# Designing a minibinder against a DUF2750 protein

The target is a DUF2750 domain-containing protein from Aeromonadaceae.

Target sequence: MLLEILGLKFLTSNIREMIMTYPLSPEEFQTTLAQDAEQRYHHFLQQAVLHNEVWILKDDEGCVSLSTDDEECIPVWPHPDYAKAWAGNDFAACEPYAVPLKTWLDRWVKGMSEDGVAVAVFPLADADGVVEDPATMADDLLRKMAKLNRKK

Starting binder, 94 residues: MTPFERFEAEARAEASRMENESLASQIFRALKQVRTLRDDAGISDEEALRFAQLAVESLLAGRGRPKLKLSEEVERRYEEAKRARRGRRIPIPQ

Structure prediction before any mutation:
Amino acid sequence: MLLEILGLKFLTSNIREMIMTYPLSPEEFQTTLAQDAEQRYHHFLQQAVLHNEVWILKDDEGCVSLSTDDEECIPVWPHPDYAKAWAGNDFAACEPYAVPLKTWLDRWVKGMSEDGVAVAVFPLADADGVVEDPATMADDLLRKMAKLNRKK
Amino acid sequence: MTPFERFEAEARAEASRMENESLASQIFRALKQVRTLRDDAGISDEEALRFAQLAVESLLAGRGRPKLKLSEEVERRYEEAKRARRGRRIPIPQ
Repeated sequence: MLLEILGLKFLTSNIREMIMTYPLSPEEFQTTLAQDAEQRYHHFLQQAVLHNEVWILKDDEGCVSLSTDDEECIPVWPHPDYAKAWAGNDFAACEPYAVPLKTWLDRWVKGMSEDGVAVAVFPLADADGVVEDPATMADDLLRKMAKLNRKK
Repeated sequence: MTPFERFEAEARAEASRMENESLASQIFRALKQVRTLRDDAGISDEEALRFAQLAVESLLAGRGRPKLKLSEEVERRYEEAKRARRGRRIPIPQ
């Protein structure tokens, strides 16, 4: 319990860190959920480049995968709130995990390609995401990065 | 190694040397599909070799991944194998 004199509340707050990233308003969350798979793919590219992060879902055993369209896939999202919404009860023990964009491009793309693992981009509970080849999505990310740099 | 396993190893080695990373990735994915069909859905090594050769040849020719023609029983077992793999964990690259 909070002890006002000794500042125990402050110590408890400092110990309990949360998974934090850029803010996502409820309004933006709902608007993005209404998009189709192609729109969510492009939204993912833009946000991943803008914020330098790719979100996956994991537990102590590793990264969550799924089997869809004759592919083993890793699902990815631009923000942890979407990953949590997708996880629901089936993956309630899993947590969102941010992969830095550089780590994604330098390590995950090569590893996934060699292991024959595709990317399921921004799936929803009731709608599949675009299933894409990790090298192709990497090229799309790099193209988006170059485009944003040219607008400087 | 079986003839399929030898072909698989050779195709993977060639794919890992390709400059076209997307084509290489598609070859890896196609070979993985055929491996799953052999290991979990019961196609023979001879059928696996034939499917792997078809897929790689189609990809190299720029015709994409072919739709593999499977018997009803193989398709049923393949769907069961895919369902069993849903939610599997993949080691996180370090």

The target's site includes a strand around C63, an acidic loop around D70, and a surface spanning W108 to A118 and D133. The binder meets it with helices and a C-terminal tail. All structures and binding effects here are computed, not measured. Each candidate is built on, and compared with, the best design so far.

## Candidate 1

I can only afford variants expected to improve binding. Does K82H qualify?

Prediction: It doesn't; modelled binding is about flat, so K82 stays. In binder helix 4, lysine forms a salt bridge with target D70. Histidine instead rests against D70 and hydrogen-bonds to target S67, apparently an even trade.

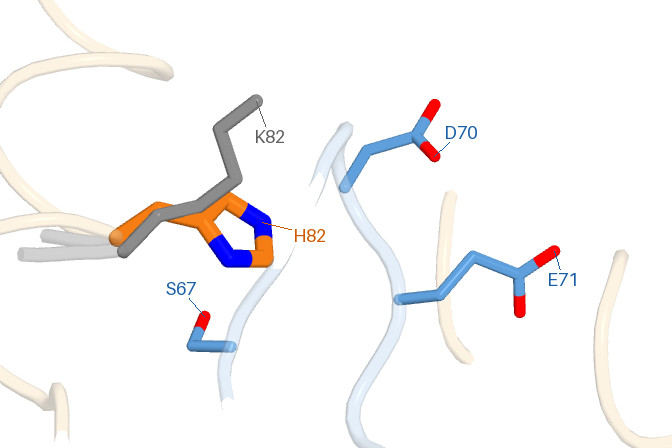
K82H, with the old side chain gray, the new one orange, and target S67, D70 and E71 blue. Each close-up shows one of several predicted models, with close polar atoms joined by dashes; some don't hold up in repeat predictions, and the text doesn't count them.

## Candidate 2

If we make G87K+I92V, do we lose affinity?

Prediction: Yes, predicted affinity falls sharply. In the binder's tail, G87 makes a backbone hydrogen bond with target S65, while I92 lies against target K58, G62 and W108. The variant cannot be placed reliably. Losing glycine's flexibility or shortening the hydrophobic side chain could be responsible.

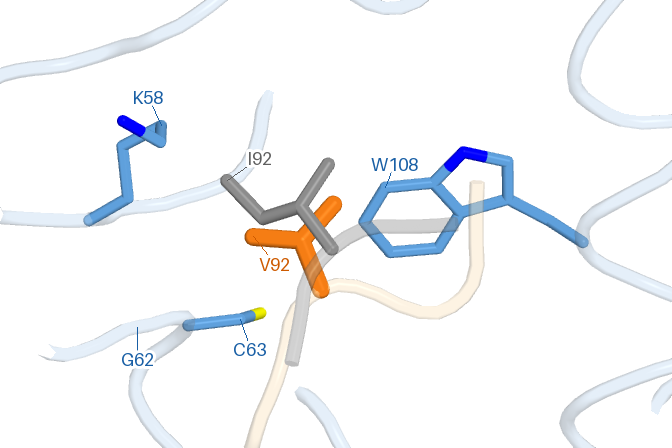
I92V beside target K58, G62, C63 and W108.

## Candidate 3

How does R86V+G87S affect complex formation?

Prediction: It is expected to be strongly disfavored. Binder R86 only grazes the target, whereas G87 bonds to the backbone of target S65. No dependable binding mode emerges. Both candidates replacing this glycine fare badly, suggesting the tail needs its flexibility, though neither isolates it.

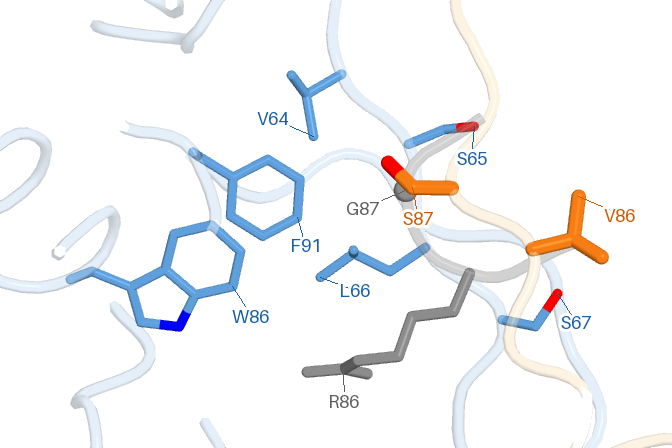
R86V+G87S near target S65, L66, S67 and W86.

## Candidate 4

My budget covers only predicted gains in binding. Does Y78F+K82F qualify?

Prediction: It doesn't; computed binding drops steeply. In helix 4, Y78 brushes target D70 and K82 pairs with its charge. With phenylalanines, the complex is uncertain, perhaps because these rings offer the acidic loop no polar partner.

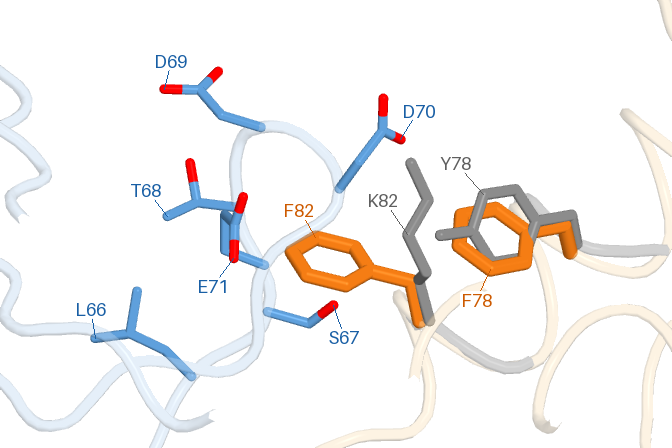
Y78F+K82F laid onto the earlier design's pose, with target residues L66 through E71.

## Candidate 5

Does R89E+I92M cost us affinity?

Prediction: Yes, a large loss is expected. Binder R89 forms a salt bridge with target D59 and lies against E61, while binder I92 touches target W108. No reliable arrangement is found. Glutamate probably repels those acids, though methionine may contribute to the loss.

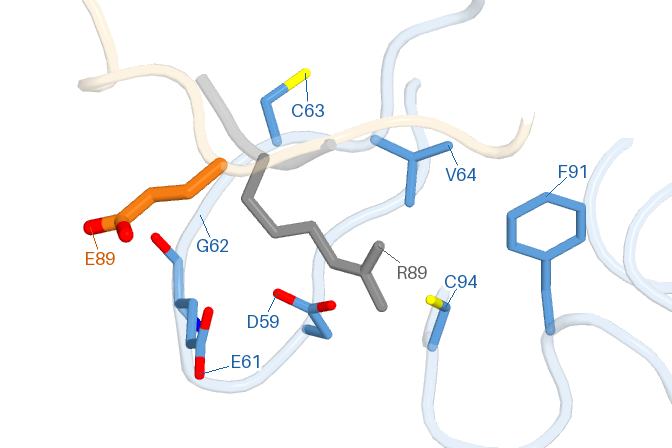
R89E among target D59, E61, G62 and V64.

## Candidate 6

What does R88K do to complex formation?

Prediction: The complex is predicted to be favored, and R88K is carried forward. This tail residue keeps its backbone hydrogen bonds to target S65 but loses its salt bridge with E72. Elsewhere, binder R29 and K82 gain contact with target E71 and S67, respectively. These contacts do not clearly explain the improvement.

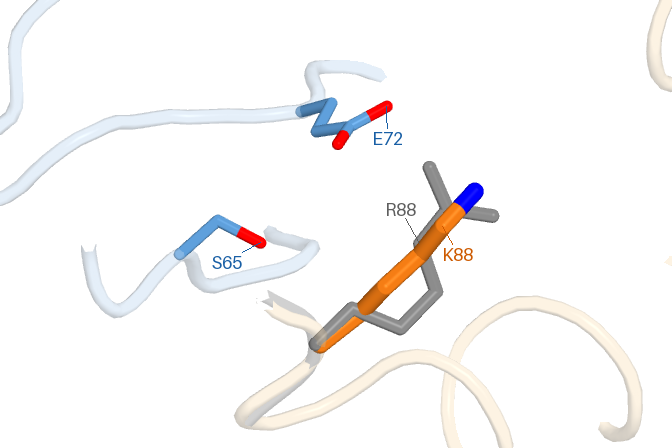
R88K with target S65 and E72.

## Candidate 7

If I pay only for better predicted binding, does Q33R qualify?

Prediction: No; modelled binding goes down. In helix 2, both side chains lean on target D70, and arginine gains no salt bridge. Binder E79 now sits near that same aspartate, so repulsion may explain the decline.

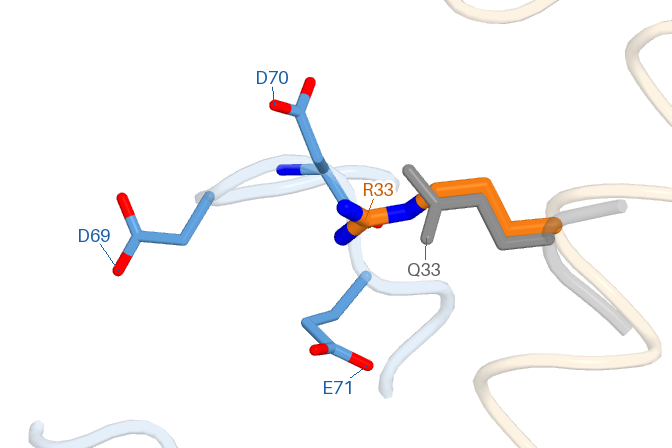
Q33R beside target D69, D70 and E71.

## Candidate 8

If we make S25Y+P93F, do we lose affinity?

Prediction: No, predicted affinity rises, and both changes are kept. In helix 2, S25 touches target S113 and hydrogen-bonds to D133. Tyrosine gives up that bond but spreads across target S113, G116, V117, A118, D133 and P134. In the tail, F93 retains proline's contact with target W108, adds a hydrogen bond to it through the binder backbone, and reaches target G111 and M112. Both rings plausibly bury more surface, but their contributions cannot be separated.

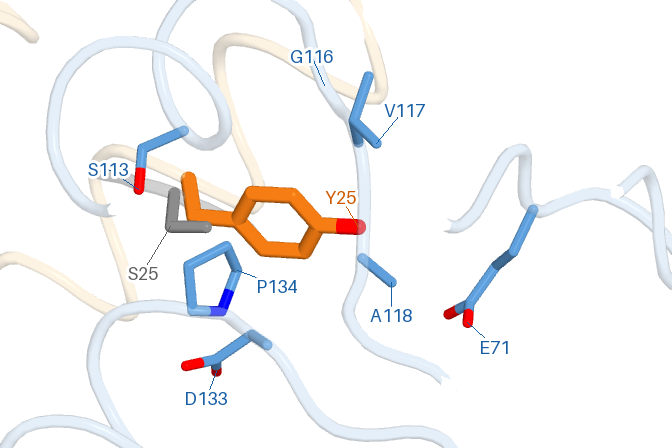
S25Y with target S113, G116, V117, A118, D133 and P134.

## Candidate 9

How does complex formation respond to Y25M+F93V?

Prediction: It is computed to be heavily disfavored. The binder loses the rings covering target V117, P134, W108 and M112, and its placement becomes uncertain. Flexible methionine and small valine may cover these surfaces poorly.

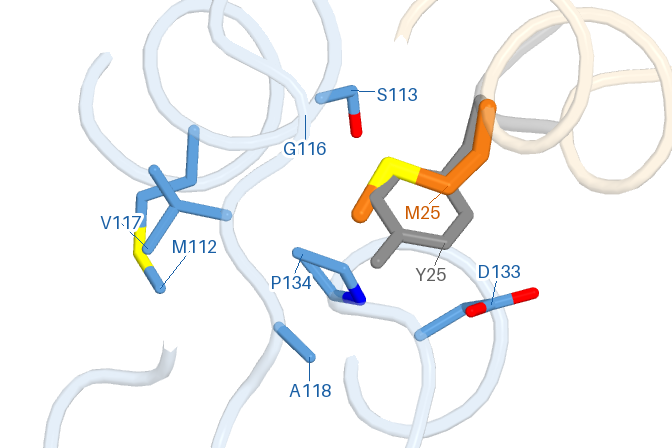
Y25M near target S113, V117, D133 and P134.

## Candidate 10

I can fund only expected improvements. Does Y25L+K32H qualify?

Prediction: It doesn't; predicted binding is far weaker. The changes remove Y25's broad ring and K32, which links helix 2 to target E72 by a salt bridge and to the D115 backbone by a hydrogen bond. No trustworthy complex results. Histidine, shorter and mostly neutral, probably cannot replace lysine, though leucine may also hurt.

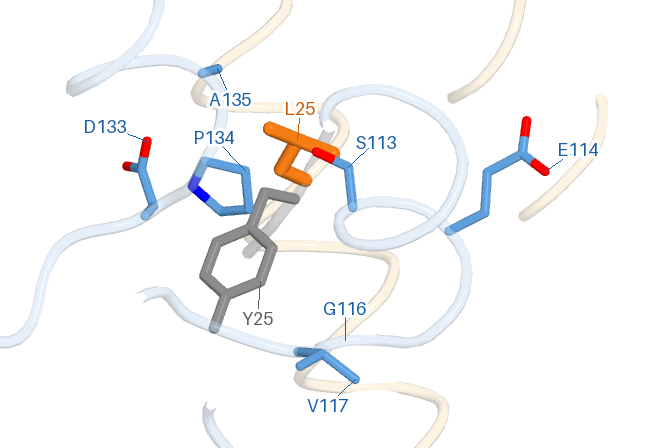
Y25L laid onto the earlier design's pose, with target S113, V117, D133 and P134.

## Candidate 11

Would K32W+R89K sacrifice affinity?

Prediction: Yes, modelled affinity falls greatly. Binder K32 and R89 pair with target E72 and D59, respectively, and the variant has no convincing fit. Tryptophan removes a charge, while lysine keeps one but lacks arginine's flat, broad tip. Either could matter.

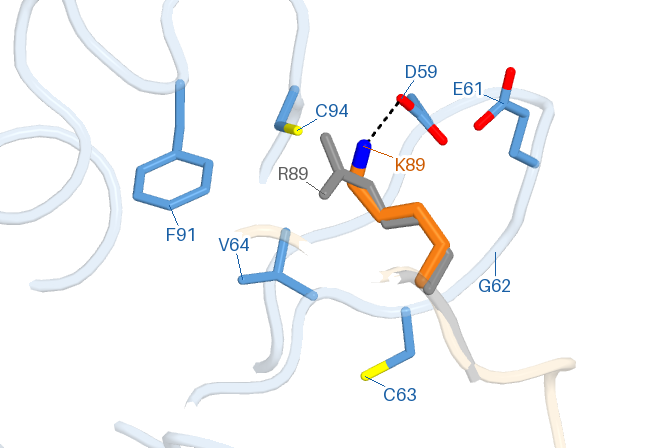
R89K among target D59, E61, G62 and V64.

## Candidate 12

What is the effect of K82N+I92L on complex formation?

Prediction: Formation is expected to be favored, so both changes carry forward. Binder K82 by now hydrogen-bonds to the backbone of target D69. Asparagine keeps that bond, settles against D69 and bonds through its own backbone to target S67. Leucine retains isoleucine's contacts with target K58, C63 and W108 and adds G62 and Y97. Binder R29 and Y78 also gain polar contacts with target D70. A closer fit at either changed position could explain the gain.

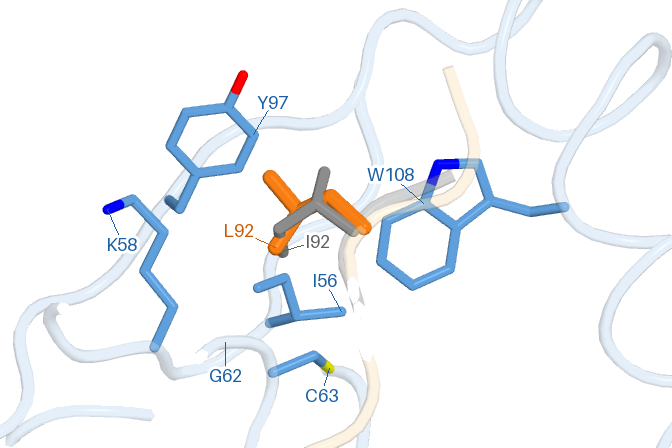
I92L with target K58, G62, C63, Y97 and W108.

## Candidate 13

With money only for stronger predicted binders, does E21D+Y25H qualify?

Prediction: No; computed binding is much weaker. In helix 2, E21 scarcely reaches target A135, whereas Y25 covers a broad patch. The variant's position is unresolved. The smaller, more polar histidine seems the likelier cause, but is not tested alone.

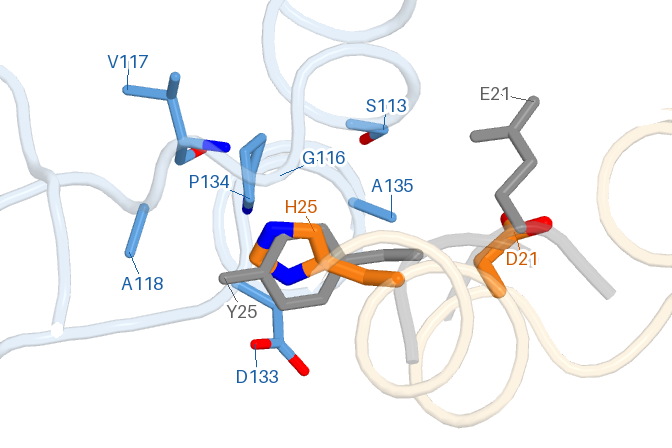
E21D+Y25H near target S113, V117, D133, P134 and A135.

## Candidate 14

Do we give up affinity with F28A+I90P?

Prediction: Yes, the predicted loss is large. In helix 2, F28 rests on target S113 and E114, which alanine only skims. In the tail, I90 pairs with the backbone of target C63 and touches S65, I74 and V117. Proline holds no lasting contact, plausibly because it lacks a backbone NH and distorts the pairing. Both changes may contribute.

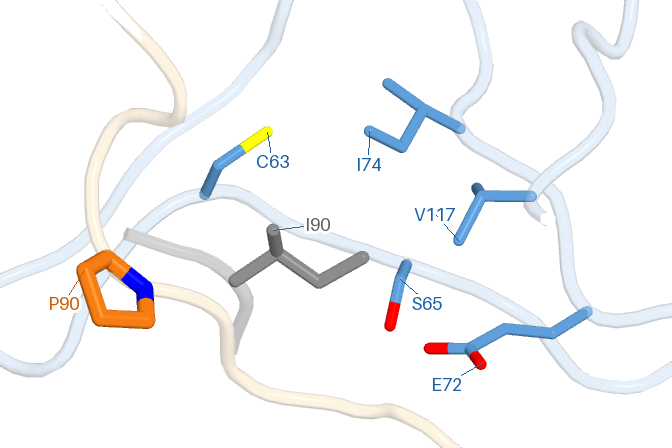
I90P beside target C63, S65, I74 and V117.

## Candidate 15

How does Q33G+I90Y influence complex formation?

Prediction: It is predicted to be essentially unaffected, and neither change is kept. Binder Y90 preserves the backbone bond to target C63 and contact with I74 and V117, adding hydrogen bonds to G111, M112 and D115. Glycine loses a faint contact with target D70 and may loosen helix 2, while binder L92 loses target G62 and Y97. Gains and losses may cancel.

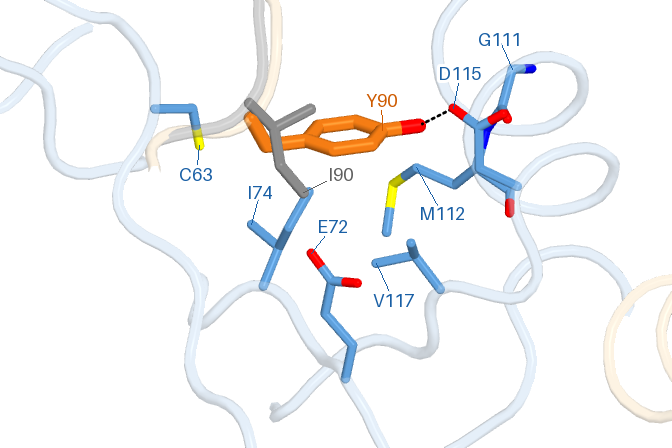
I90Y with target C63, I74, G111, M112, D115 and V117.

## Candidate 16

My budget is reserved for predicted improvements. Does F28I+R83M qualify?

Prediction: It doesn't; expected binding falls substantially. Isoleucine touches target D115 and G116 instead of phenylalanine's partners, S113 and E114. In helix 4, methionine forfeits R83's salt bridge with target D69. Binder R12 and R29 also lose bonds to target E114 and D70, respectively. Either change could be responsible.

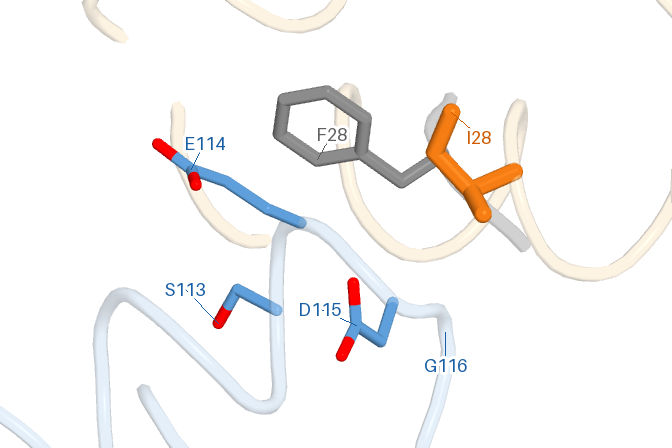
F28I beside target S113, E114, D115 and G116.

## What does this target want from a binder?

The best design overall is candidate 12, carrying S25Y+K82N+R88K+I92L+P93F. It is predicted to bind far better than the start, with a confidently modelled interface.

Final sequence: MTPFERFEAEARAEASRMENESLAYQIFRALKQVRTLRDDAGISDEEALRFAQLAVESLLAGRGRPKLKLSEEVERRYEEANRARRGKRIPLFQ

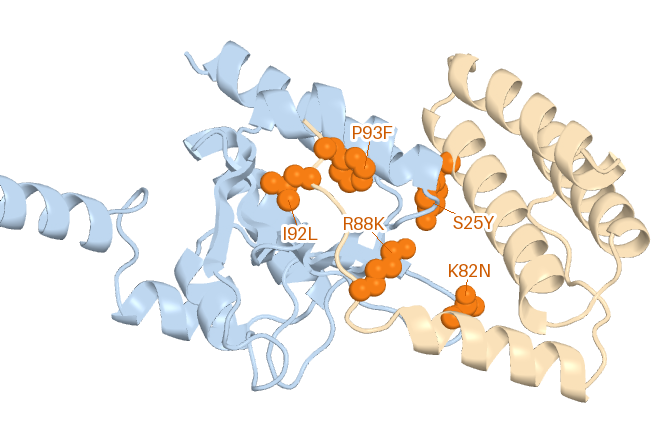
The final complex, with the target pale blue, the binder pale orange, and side chains that differ from the start as orange spheres.

In binder helix 2, the predictions favor aromatic Y25 and F28 over the surface around target S113, with positive R29 and K32 facing target D70 and E72. In helix 4, they favor polar or positive Y78, N82 and R83 along the acidic loop.

In the tail, they favor glycine at 87, lysine over arginine at 88, and arginine at 89 beside target D59. Position 90 suits isoleucine, or possibly tyrosine, with its backbone paired to target C63. Hydrophobic L92 and F93 gather around target W108.

The predictions argue against shrinking the aromatic residues, putting phenylalanines along the acidic loop, placing an acid at 89 or proline at 90, and assuming that added positive charge, as in Q33R, will help. Most changes come in pairs, so most preferences at individual positions remain inferences.